# Fitting a helical minibinder to the loops of a minor tail protein

How can a helix, whose backbone hydrogen bonds are mostly satisfied internally, grip a surface made largely of loops? This site on the target, a minor tail protein, mixes exposed backbone with charged and nonpolar groups, and the 72-residue minibinder must meet them with its side chains. All structures and binding effects described here are computed, and none is measured in a laboratory.

Target sequence: MAMIFAKPRLMRWNGNAITDHNRGDLGIDVERIEKKQRMADGTMRKYIVADKRTFSVTWNNLPHSAAFTVDGFWGANEIENFYNSNPGGVTLELTYGSGEVDTFTVMFSDFNANLTKRGAYDFWEITVAMEQV

Starting binder sequence: SLEAEEAEVRREYERNLRNARRLYEAGMREVREAGGGDEAFQEVEDFYQQNLQAALSRMERLLREVREEFSQ

Computed backbone of the complex, before any changes:
Amino acid sequence: MAMIFAKPRLMRWNGNAITDHNRGDLGIDVERIEKKQRMADGTMRKYIVADKRTFSVTWNNLPHSAAFTVDGFWGANEIENFYNSNPGGVTLELTYGSGEVDTFTVMFSDFNANLTKRGAYDFWEITVAMEQV
Amino acid sequence: SLEAEEAEVRREYERNLRNARRLYEAGMREVREAGGGDEAFQEVEDFYQQNLQAALSRMERLLREVREEFSQ
């Protein structure tokens, strides 16, 4: 299982942009799903059914809401609310430097939010994992 | 085109600078209205500097990525 790290310029869930500021690299693991089949003549054949991806990302020192993110995109509160409101399929869009967009249908597989600093501003660490469906 | 994509990255940077300034001014106002001390004002200043550095780093990264993609 090989993990690569992507640096999209913009990440969206169901069209909603999430702040890029304080976002770590997007980890992507590709699982190749293969099937082996014994044919009627006794020959074993192997073929690729699909390549499926899992995605992981952490934001560090994330402001609690879009009102406090430098790009005006979703902060910690919006991310958590979206996770809680979307137990099913979600469209993940990754926009890269040339404007090219990769689109996946995913489901959340893990979520963790920790308050890391309380003061004039509250800051969060959020980790999200998603599996391609 | 490369020129158009670079211009969009720079426009985003300018928006982020304006937003960083807005957050700074709002933060300074809120600390003053709450009667905060030097530590609270320093937190606002630190956050502003972090946002400026983040905006610059993002612009530099995106310009590099756009240029690399168009060079292929």
């Amino acid at each position: 299982m090989a993990m690569i790290f992507a640096k999209p310029r913009l990440m969206r869930w169901n069209g909603n942009a999430i702040t890029d500021h304080n976002r770590g690299d997007l980890g992507i693991d590709v699982e190749r799903i293969e099937k082996k089949q014994r044919m009627a003549d006794g020959t074993m054949r192997k073929y690729i059914v699909a390549d499926k991806r899992t995605f992981s990302v952490t934001w560090n020192n994330l402001p609690h809401s879009a009102a406090f993110t430098v790009d005006g995109f979703w902060g910690a509160n919006e991310i958590e609310n979206f996770y809680n409101s979307n137990p099913g399929g979600v469209t993940l869009e990754l926009t890269y430097g040339s404007g090219e967009v990769d689109t996946f249908t995913v489901m959340f597989s893990d979520f963790n939010a920790n308050l890391t600093k309380r003061g004039a501003y509250d800051f969060w660490e959020i980790t999200v994992a998603m599996e391609q469906v | 085109s490369l020129e158009a994509e670079e211009a969009e990255v720079r426009r985003e940077y300018e928006r982020n600078l304006r937003n960083a300034r807005r957050l700074y001014e709002a933060g300074m106002r809120e600390v003053r209205e709450a009667g905060g001390g030097d530590e609270a004002f320093q937190e606002v200043e630190d956050f502003y500097q972090q946002n400026l550095q983040a905006a610059l780093s993002r612009m530099e990264r995106l310009l590099r990525e756009v240029r690399e993609e168009f060079s292929q």

Each variant is made from the template, meaning the best design so far, and is compared with it. Substitutions are always in the binder.

## 1. L23R

Binder Leu23, in helix 1, rests against target Phe68. Does L23R leave affinity intact?

Prediction: No, computed affinity drops, and the starting design remains the template. The variant has no reliable modelled pose, so its contacts are unknown. A charged side chain may be a poorer partner than leucine for the aromatic ring.

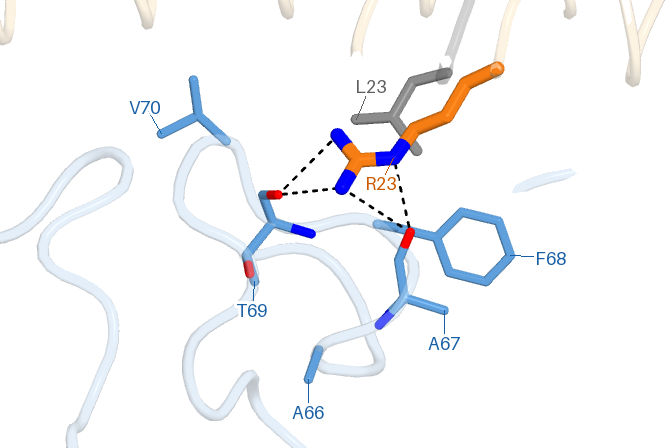
L23R near target Ala66 to Val70, with the old side chain gray, the new one orange and target residues blue. In every panel, a dashed line is a polar contact in that particular model; a bond that most other predictions lack is treated as absent in the text.

## 2. R58E

Binder Arg58, in helix 2, forms a salt bridge with target Asp20 and hydrogen-bonds to the backbone of target Arg9. What is the net effect of R58E on binding?

Prediction: A net loss in predicted binding. The complex cannot be modelled with confidence, but placing a carboxylate beside target Asp20 probably turns attraction into repulsion.

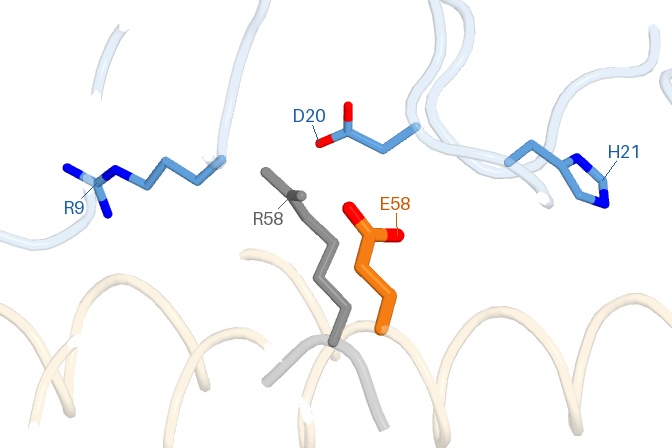
R58E with target Arg9, Asp20 and His21.

## 3. N19R

Binder Asn19, in helix 1, touches target Val70 and hydrogen-bonds to its backbone. How does predicted affinity change with N19R?

Prediction: Predicted affinity rises, and N19R joins the template. Arg19 hydrogen-bonds to the backbone of target Ala66, Ala67 and Thr69 and lies against Val70, Asp71 and Gly72. Its length and several hydrogen-bond donors likely suit a loop that offers several carbonyl oxygens.

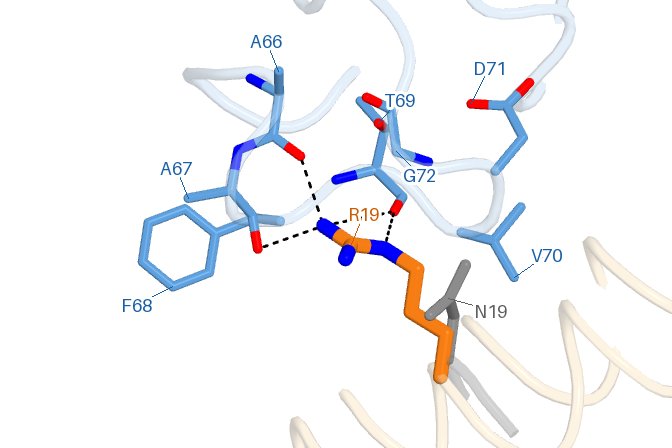
N19R beside the target loop from Ala66 to Gly72.

## 4. E43M+V44M+Q50M+L62Y

Along binder helix 2, Glu43 hydrogen-bonds to the backbone of target Ala120, Val44 meets target Tyr121, Gln50 grazes target Phe123, and Leu62 rests on target Arg9. Does affinity survive E43M+V44M+Q50M+L62Y undiminished?

Prediction: No, modelled affinity drops. The methionines add contacts with target Asn61, Lys117 and Gly119, and Tyr62 hydrogen-bonds to target Asp20 and the Arg9 backbone. However, binder Glu5 loses its salt bridge to target Arg9, and binder positions 43 and 58 lose their hydrogen bonds to target backbone. These losses may outweigh the added packing, though no single substitution can be blamed.

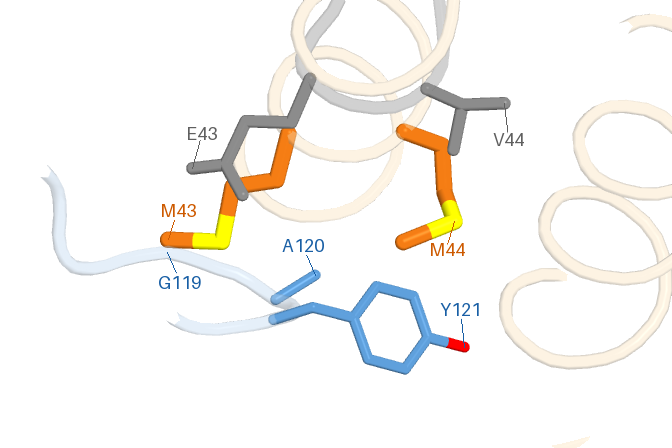
E43M+V44M with target Gly119, Ala120 and Tyr121.

## 5. V44I

Binder Val44 sits against target Tyr121. What is the net effect of V44I, which adds one carbon?

Prediction: A net loss in computed binding. Ile44 touches the same tyrosine, so the contacts do not explain the result. Room beside the ring may be limited.

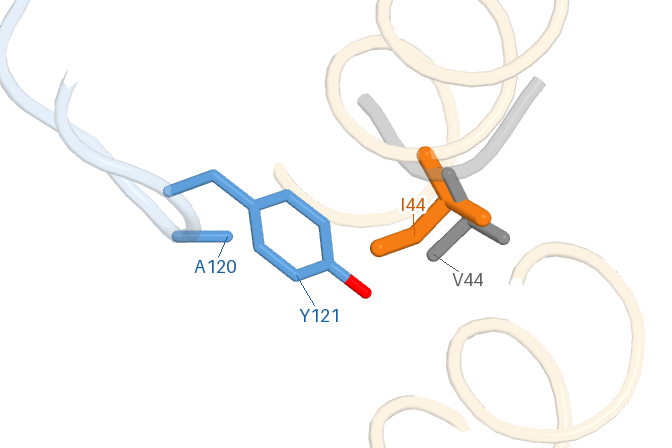
V44I next to target Ala120 and Tyr121.

## 6. E65N

Binder Glu65, late in helix 2, lies against target Lys7. What happens to predicted affinity with E65N?

Prediction: Predicted affinity holds about steady, and the template is unchanged. Asn65 keeps the contact with target Lys7 and adds a hydrogen bond to its backbone, while binder Glu5 loses its salt bridge to target Arg9. The two changes may cancel.

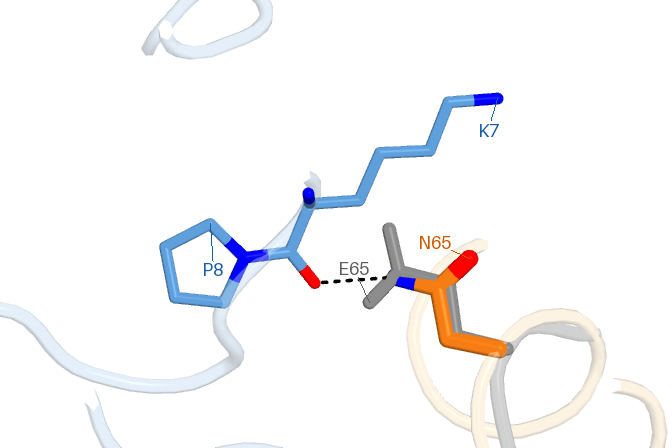
E65N beside target Lys7 and Pro8.

## 7. E69T

Binder Glu69, near the end of helix 2, hydrogen-bonds to the backbone of target Ser98. Does E69T preserve affinity?

Prediction: Yes, expected affinity is essentially intact, though the template keeps Glu69. Thr69 rests against target Ser98 without the hydrogen bond, suggesting that the bond adds little or that packing replaces it.

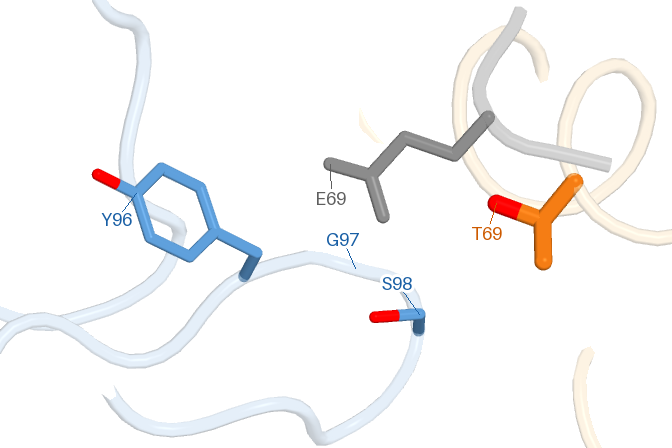
E69T with target Tyr96, Gly97 and Ser98.

## 8. E5D+R19Q+L23F+N51L

Binder Glu5, in helix 1, pairs with target Arg9, and binder Arg19 bonds to the target loop around Ala67. Binder Leu23 and Asn51 touch target Phe68 and Val70, respectively. What is the net effect of E5D+R19Q+L23F+N51L?

Prediction: A large net loss in predicted binding, with no dependable pose. Glutamine probably cannot reproduce the hydrogen bonds of Arg19, but the four effects cannot be separated here.

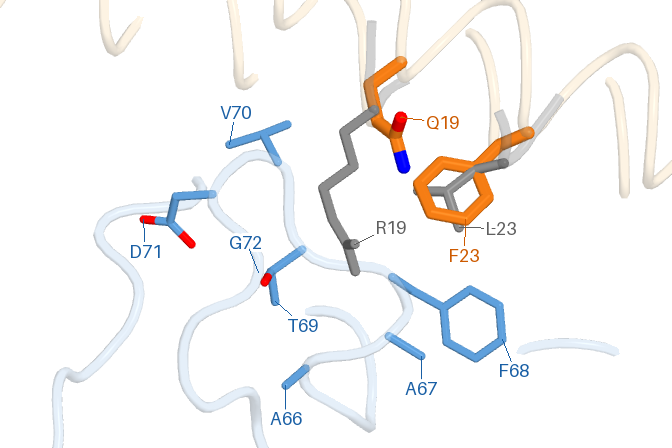
R19Q+L23F along target Ala66 to Gly72.

## 9. N51L

Binder Asn51, in helix 2, contacts target Val70. How does predicted affinity respond to N51L alone?

Prediction: Predicted affinity rises sharply, and the template now carries N19R+N51L. Leu51 still contacts target Val70. Binder Asp46 gains a salt bridge to target Lys117 and binder Gln50 settles against target Phe123, while binder Glu43 loses its packing against target Ala120. Leucine is close to asparagine in size, so the likely benefit is having hydrocarbon beside the valine, where an amide gives up water for little return.

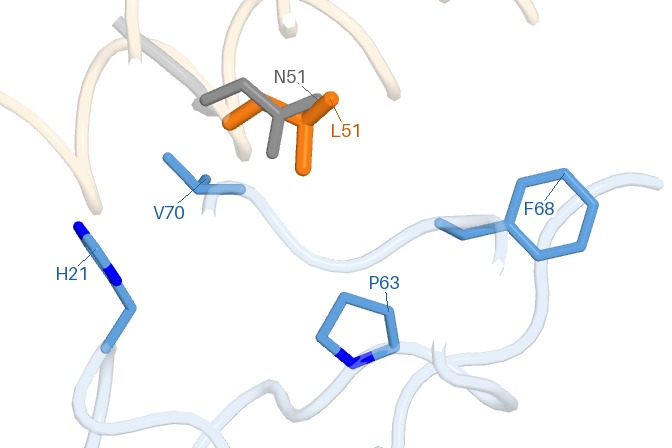
N51L among target His21, Pro63, Phe68 and Val70.

## 10. N16S+Q50M+L51E+A54G

Binder Asn16, in helix 1, hydrogen-bonds to target His21 and touches Val70. Binder Gln50, Leu51 and Ala54 meet target Phe123, Val70 and His21, respectively. Does N16S+Q50M+L51E+A54G leave affinity intact?

Prediction: No, computed affinity drops steeply. Ser16 bonds to the backbone of target Val70 and Met50 reaches target Asn61 and Phe123, but Glu51 and Gly54 only skim the surface. A charge in nonpolar surroundings and a helix-loosening glycine are both plausible causes.

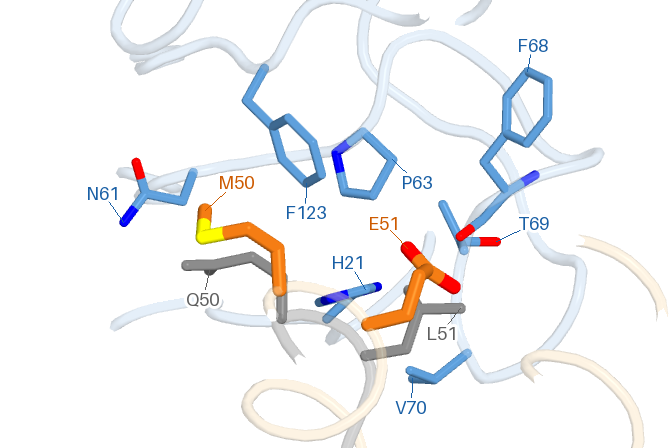
L51E+Q50M with target His21, Asn61, Pro63, Phe68, Val70 and Phe123.

## 11. L62N

Binder Leu62 lies against Arg9, on a target strand. What is the net effect of L62N?

Prediction: A net loss in modelled binding. Asn62 hardly reaches target Arg9. Binder Ala54, Arg61 and Glu69 gain contacts, while Asn16, Arg19 and Asp46 each lose a polar one. Reduced packing along the target arginine may contribute to the decline.

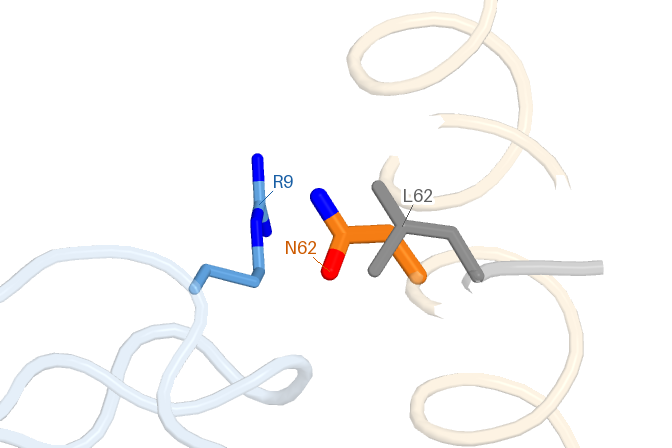
L62N beside target Arg9.

## 12. N16R+L23V+L51Y+R58M

Binder Asn16 bonds to target His21, binder Leu23 and Leu51 cover target Phe68 and Val70, and binder Arg58 pairs with target Asp20. How does predicted affinity change with N16R+L23V+L51Y+R58M?

Prediction: Predicted affinity falls a long way, and no trustworthy pose emerges. The larger Arg16 and Tyr51 could crowd target Val70, although any of the four substitutions may contribute.

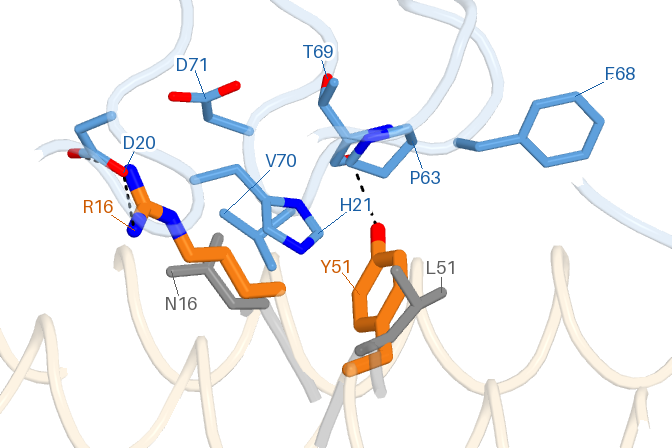
L51Y+N16R near target Asp20, His21, Pro63 and Phe68 to Asp71.

## 13. L51P

Binder Leu51 faces target Val70 from within helix 2. Does affinity withstand L51P?

Prediction: No, expected affinity drops greatly, and the binder cannot be placed reliably. Proline lacks the backbone amide hydrogen that a helix needs, so it probably distorts helix 2 as well as removing leucine's packing surface.

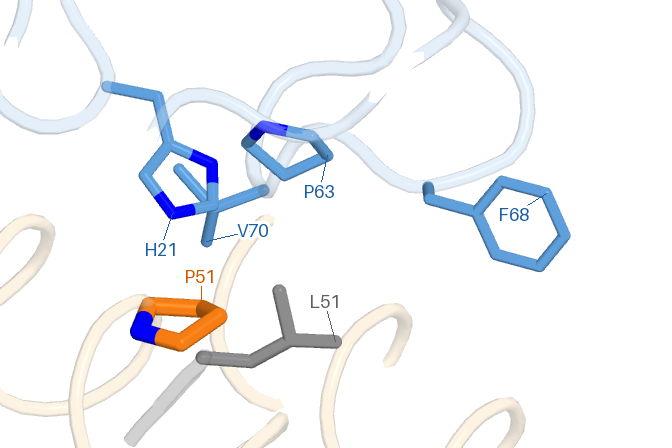
L51P with target His21, Pro63, Phe68 and Val70.

## 14. E43T+A54L+R58Y+E65T

Binder Glu43 bonds to the backbone of target Ala120, and binder Arg58 pairs with target Asp20. Binder Ala54 and Glu65 touch target His21 and Lys7. What is the net effect of E43T+A54L+R58Y+E65T?

Prediction: A large net loss in computed binding. Thr43 meets target Tyr121, Leu54 spreads over target His21, Asn22 and Val70, and Thr65 nearly loses target Lys7. Tyr58 hydrogen-bonds to target Asp20, which no longer forms salt bridges with binder positions 58 and 61. Two bulky groups near target His21 may fit poorly, but the contacts do not settle the cause.

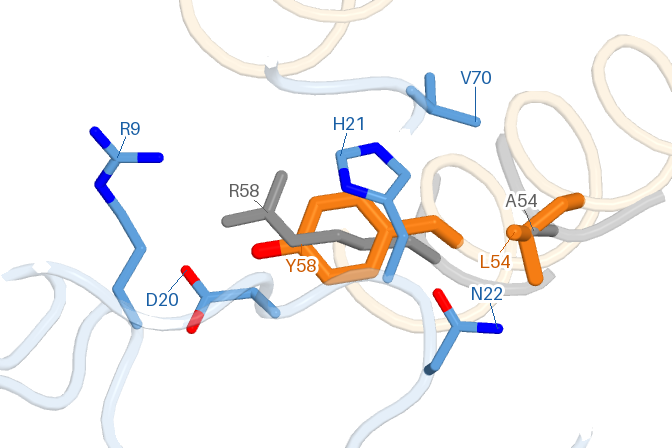
R58Y+A54L with target Arg9, Asp20, His21, Asn22 and Val70.

## 15. N16A+L23R+Q50L+L51Q

Binder Asn16 and Leu51 both touch target Val70, while binder Leu23 and Gln50 meet target Phe68 and Phe123. What does N16A+L23R+Q50L+L51Q do to predicted affinity?

Prediction: Predicted affinity falls sharply. Ala16 makes little contact, and Leu50 stays on target Phe123. Gln51 bonds to the backbone of target Phe68, and Arg23 to that of Ala67 and Thr69, while binder Arg19 loses its bonds to those last two. The arginines may compete for the loop, and position 51 is polar again.

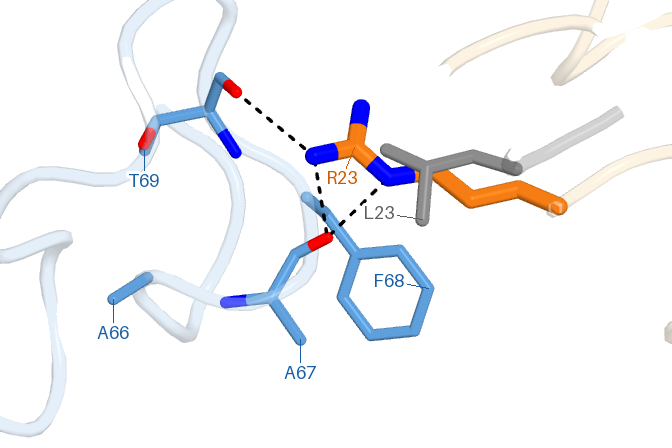
L23R beside target Ala66, Ala67, Phe68 and Thr69.

## 16. R19V+L51V+R58H+R61W

Binder Arg19 bonds to the backbone of target Ala66, Ala67, Thr69 and Val70, and binder Leu51 touches that valine. Binder Arg58 and Arg61 both pair with target Asp20. Does R19V+L51V+R58H+R61W leave affinity intact?

Prediction: No, modelled affinity drops heavily, leaving no credible pose. A valine side chain cannot hydrogen-bond to the loop and suits a helix less well than leucine or arginine, which may account for part of the loss.

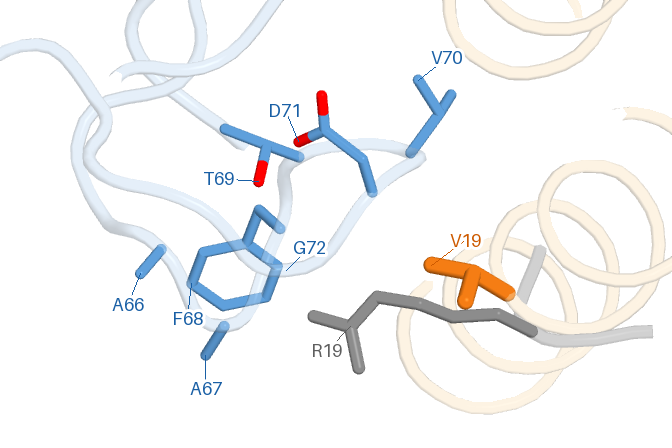
R19V against target Ala66 to Gly72.

## 17. V9I+R58I+L62N+E65N

Binder Val9, in helix 1, grazes target Arg9, and binder Leu62 lies against it. Binder Arg58 bonds to that arginine's backbone and pairs with target Asp20, while binder Glu65 touches target Lys7. What is the net effect of V9I+R58I+L62N+E65N?

Prediction: A net gain in predicted binding, and all four substitutions enter the template. Ile58 rests on target Asp20 without a salt bridge, Asn65 stays on target Lys7, and Ile9 and Asn62 make only faint contact. Binder Asn16, Glu43 and Ala54 gain packing against target Asp71, Ala120 and Val70, respectively, so the helices may seat better overall. No one substitution earns the credit. Alone, L62N lowers predicted affinity and E65N is neutral, so their effects here are presumably altered or outweighed by the others.

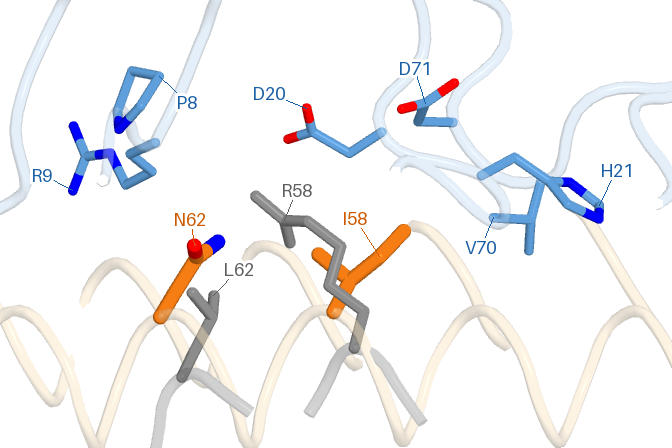
R58I+L62N with target Pro8, Arg9, Asp20, His21, Val70 and Asp71.

## 18. N65W

Binder Asn65 lies against target Lys7. How does predicted affinity change with N65W?

Prediction: Predicted affinity stays about level, and the template keeps Asn65. Trp65 contacts the same lysine. Binder Arg61 trades a hydrogen bond to the backbone of target Arg23 for a salt bridge with Asp20, and binder Glu43 and Val66 lose packing. The large ring seems to be tolerated without adding anything.

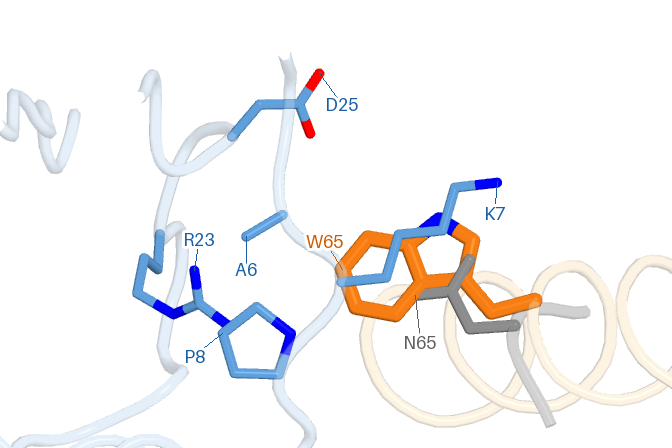
N65W near target Ala6, Lys7, Pro8, Arg23 and Asp25.

## What does this target want from a binder?

The best design overall is variant 17, which carries V9I+N19R+N51L+R58I+L62N+E65N. It is predicted to bind far better than the start, and its interface is modelled with confidence.

Final binder sequence: SLEAEEAEIRREYERNLRRARRLYEAGMREVREAGGGDEAFQEVEDFYQQLLQAALSIMERNLRNVREEFSQ

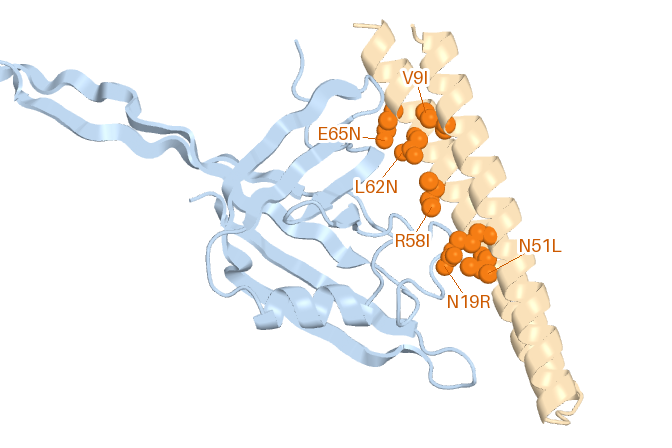
The final complex, with the target pale blue, the binder pale orange and side chains that differ from the start as orange spheres.

The predictions favor a binder centered on the target loop from Ala66 to Gly72. The clearest evidence is for arginine at binder position 19, donating hydrogen bonds to the loop backbone, and leucine at 51, against target Val70. Nearby, the target's aromatic rings take nonpolar partners: binder Leu23 covers Phe68, binder Val44 meets Tyr121, and binder Phe47, which is never varied, touches both rings and target Phe123.

Farther along helix 2, the predictions allow more freedom. Binder position 58 can hold arginine or, with the accompanying substitutions, isoleucine, so its salt bridge to target Asp20 appears dispensable. Leucine is favored over asparagine at 62 when nothing else changes, while positions 65 and 69 tolerate the single substitutions tried.

The predictions argue against glutamate at 58, arginine at 23, extra bulk at 44 and proline at 51. Variants that replace Arg19, or exchange Leu51 for a polar or differently sized residue, also have much weaker computed binding, although those substitutions always come with others.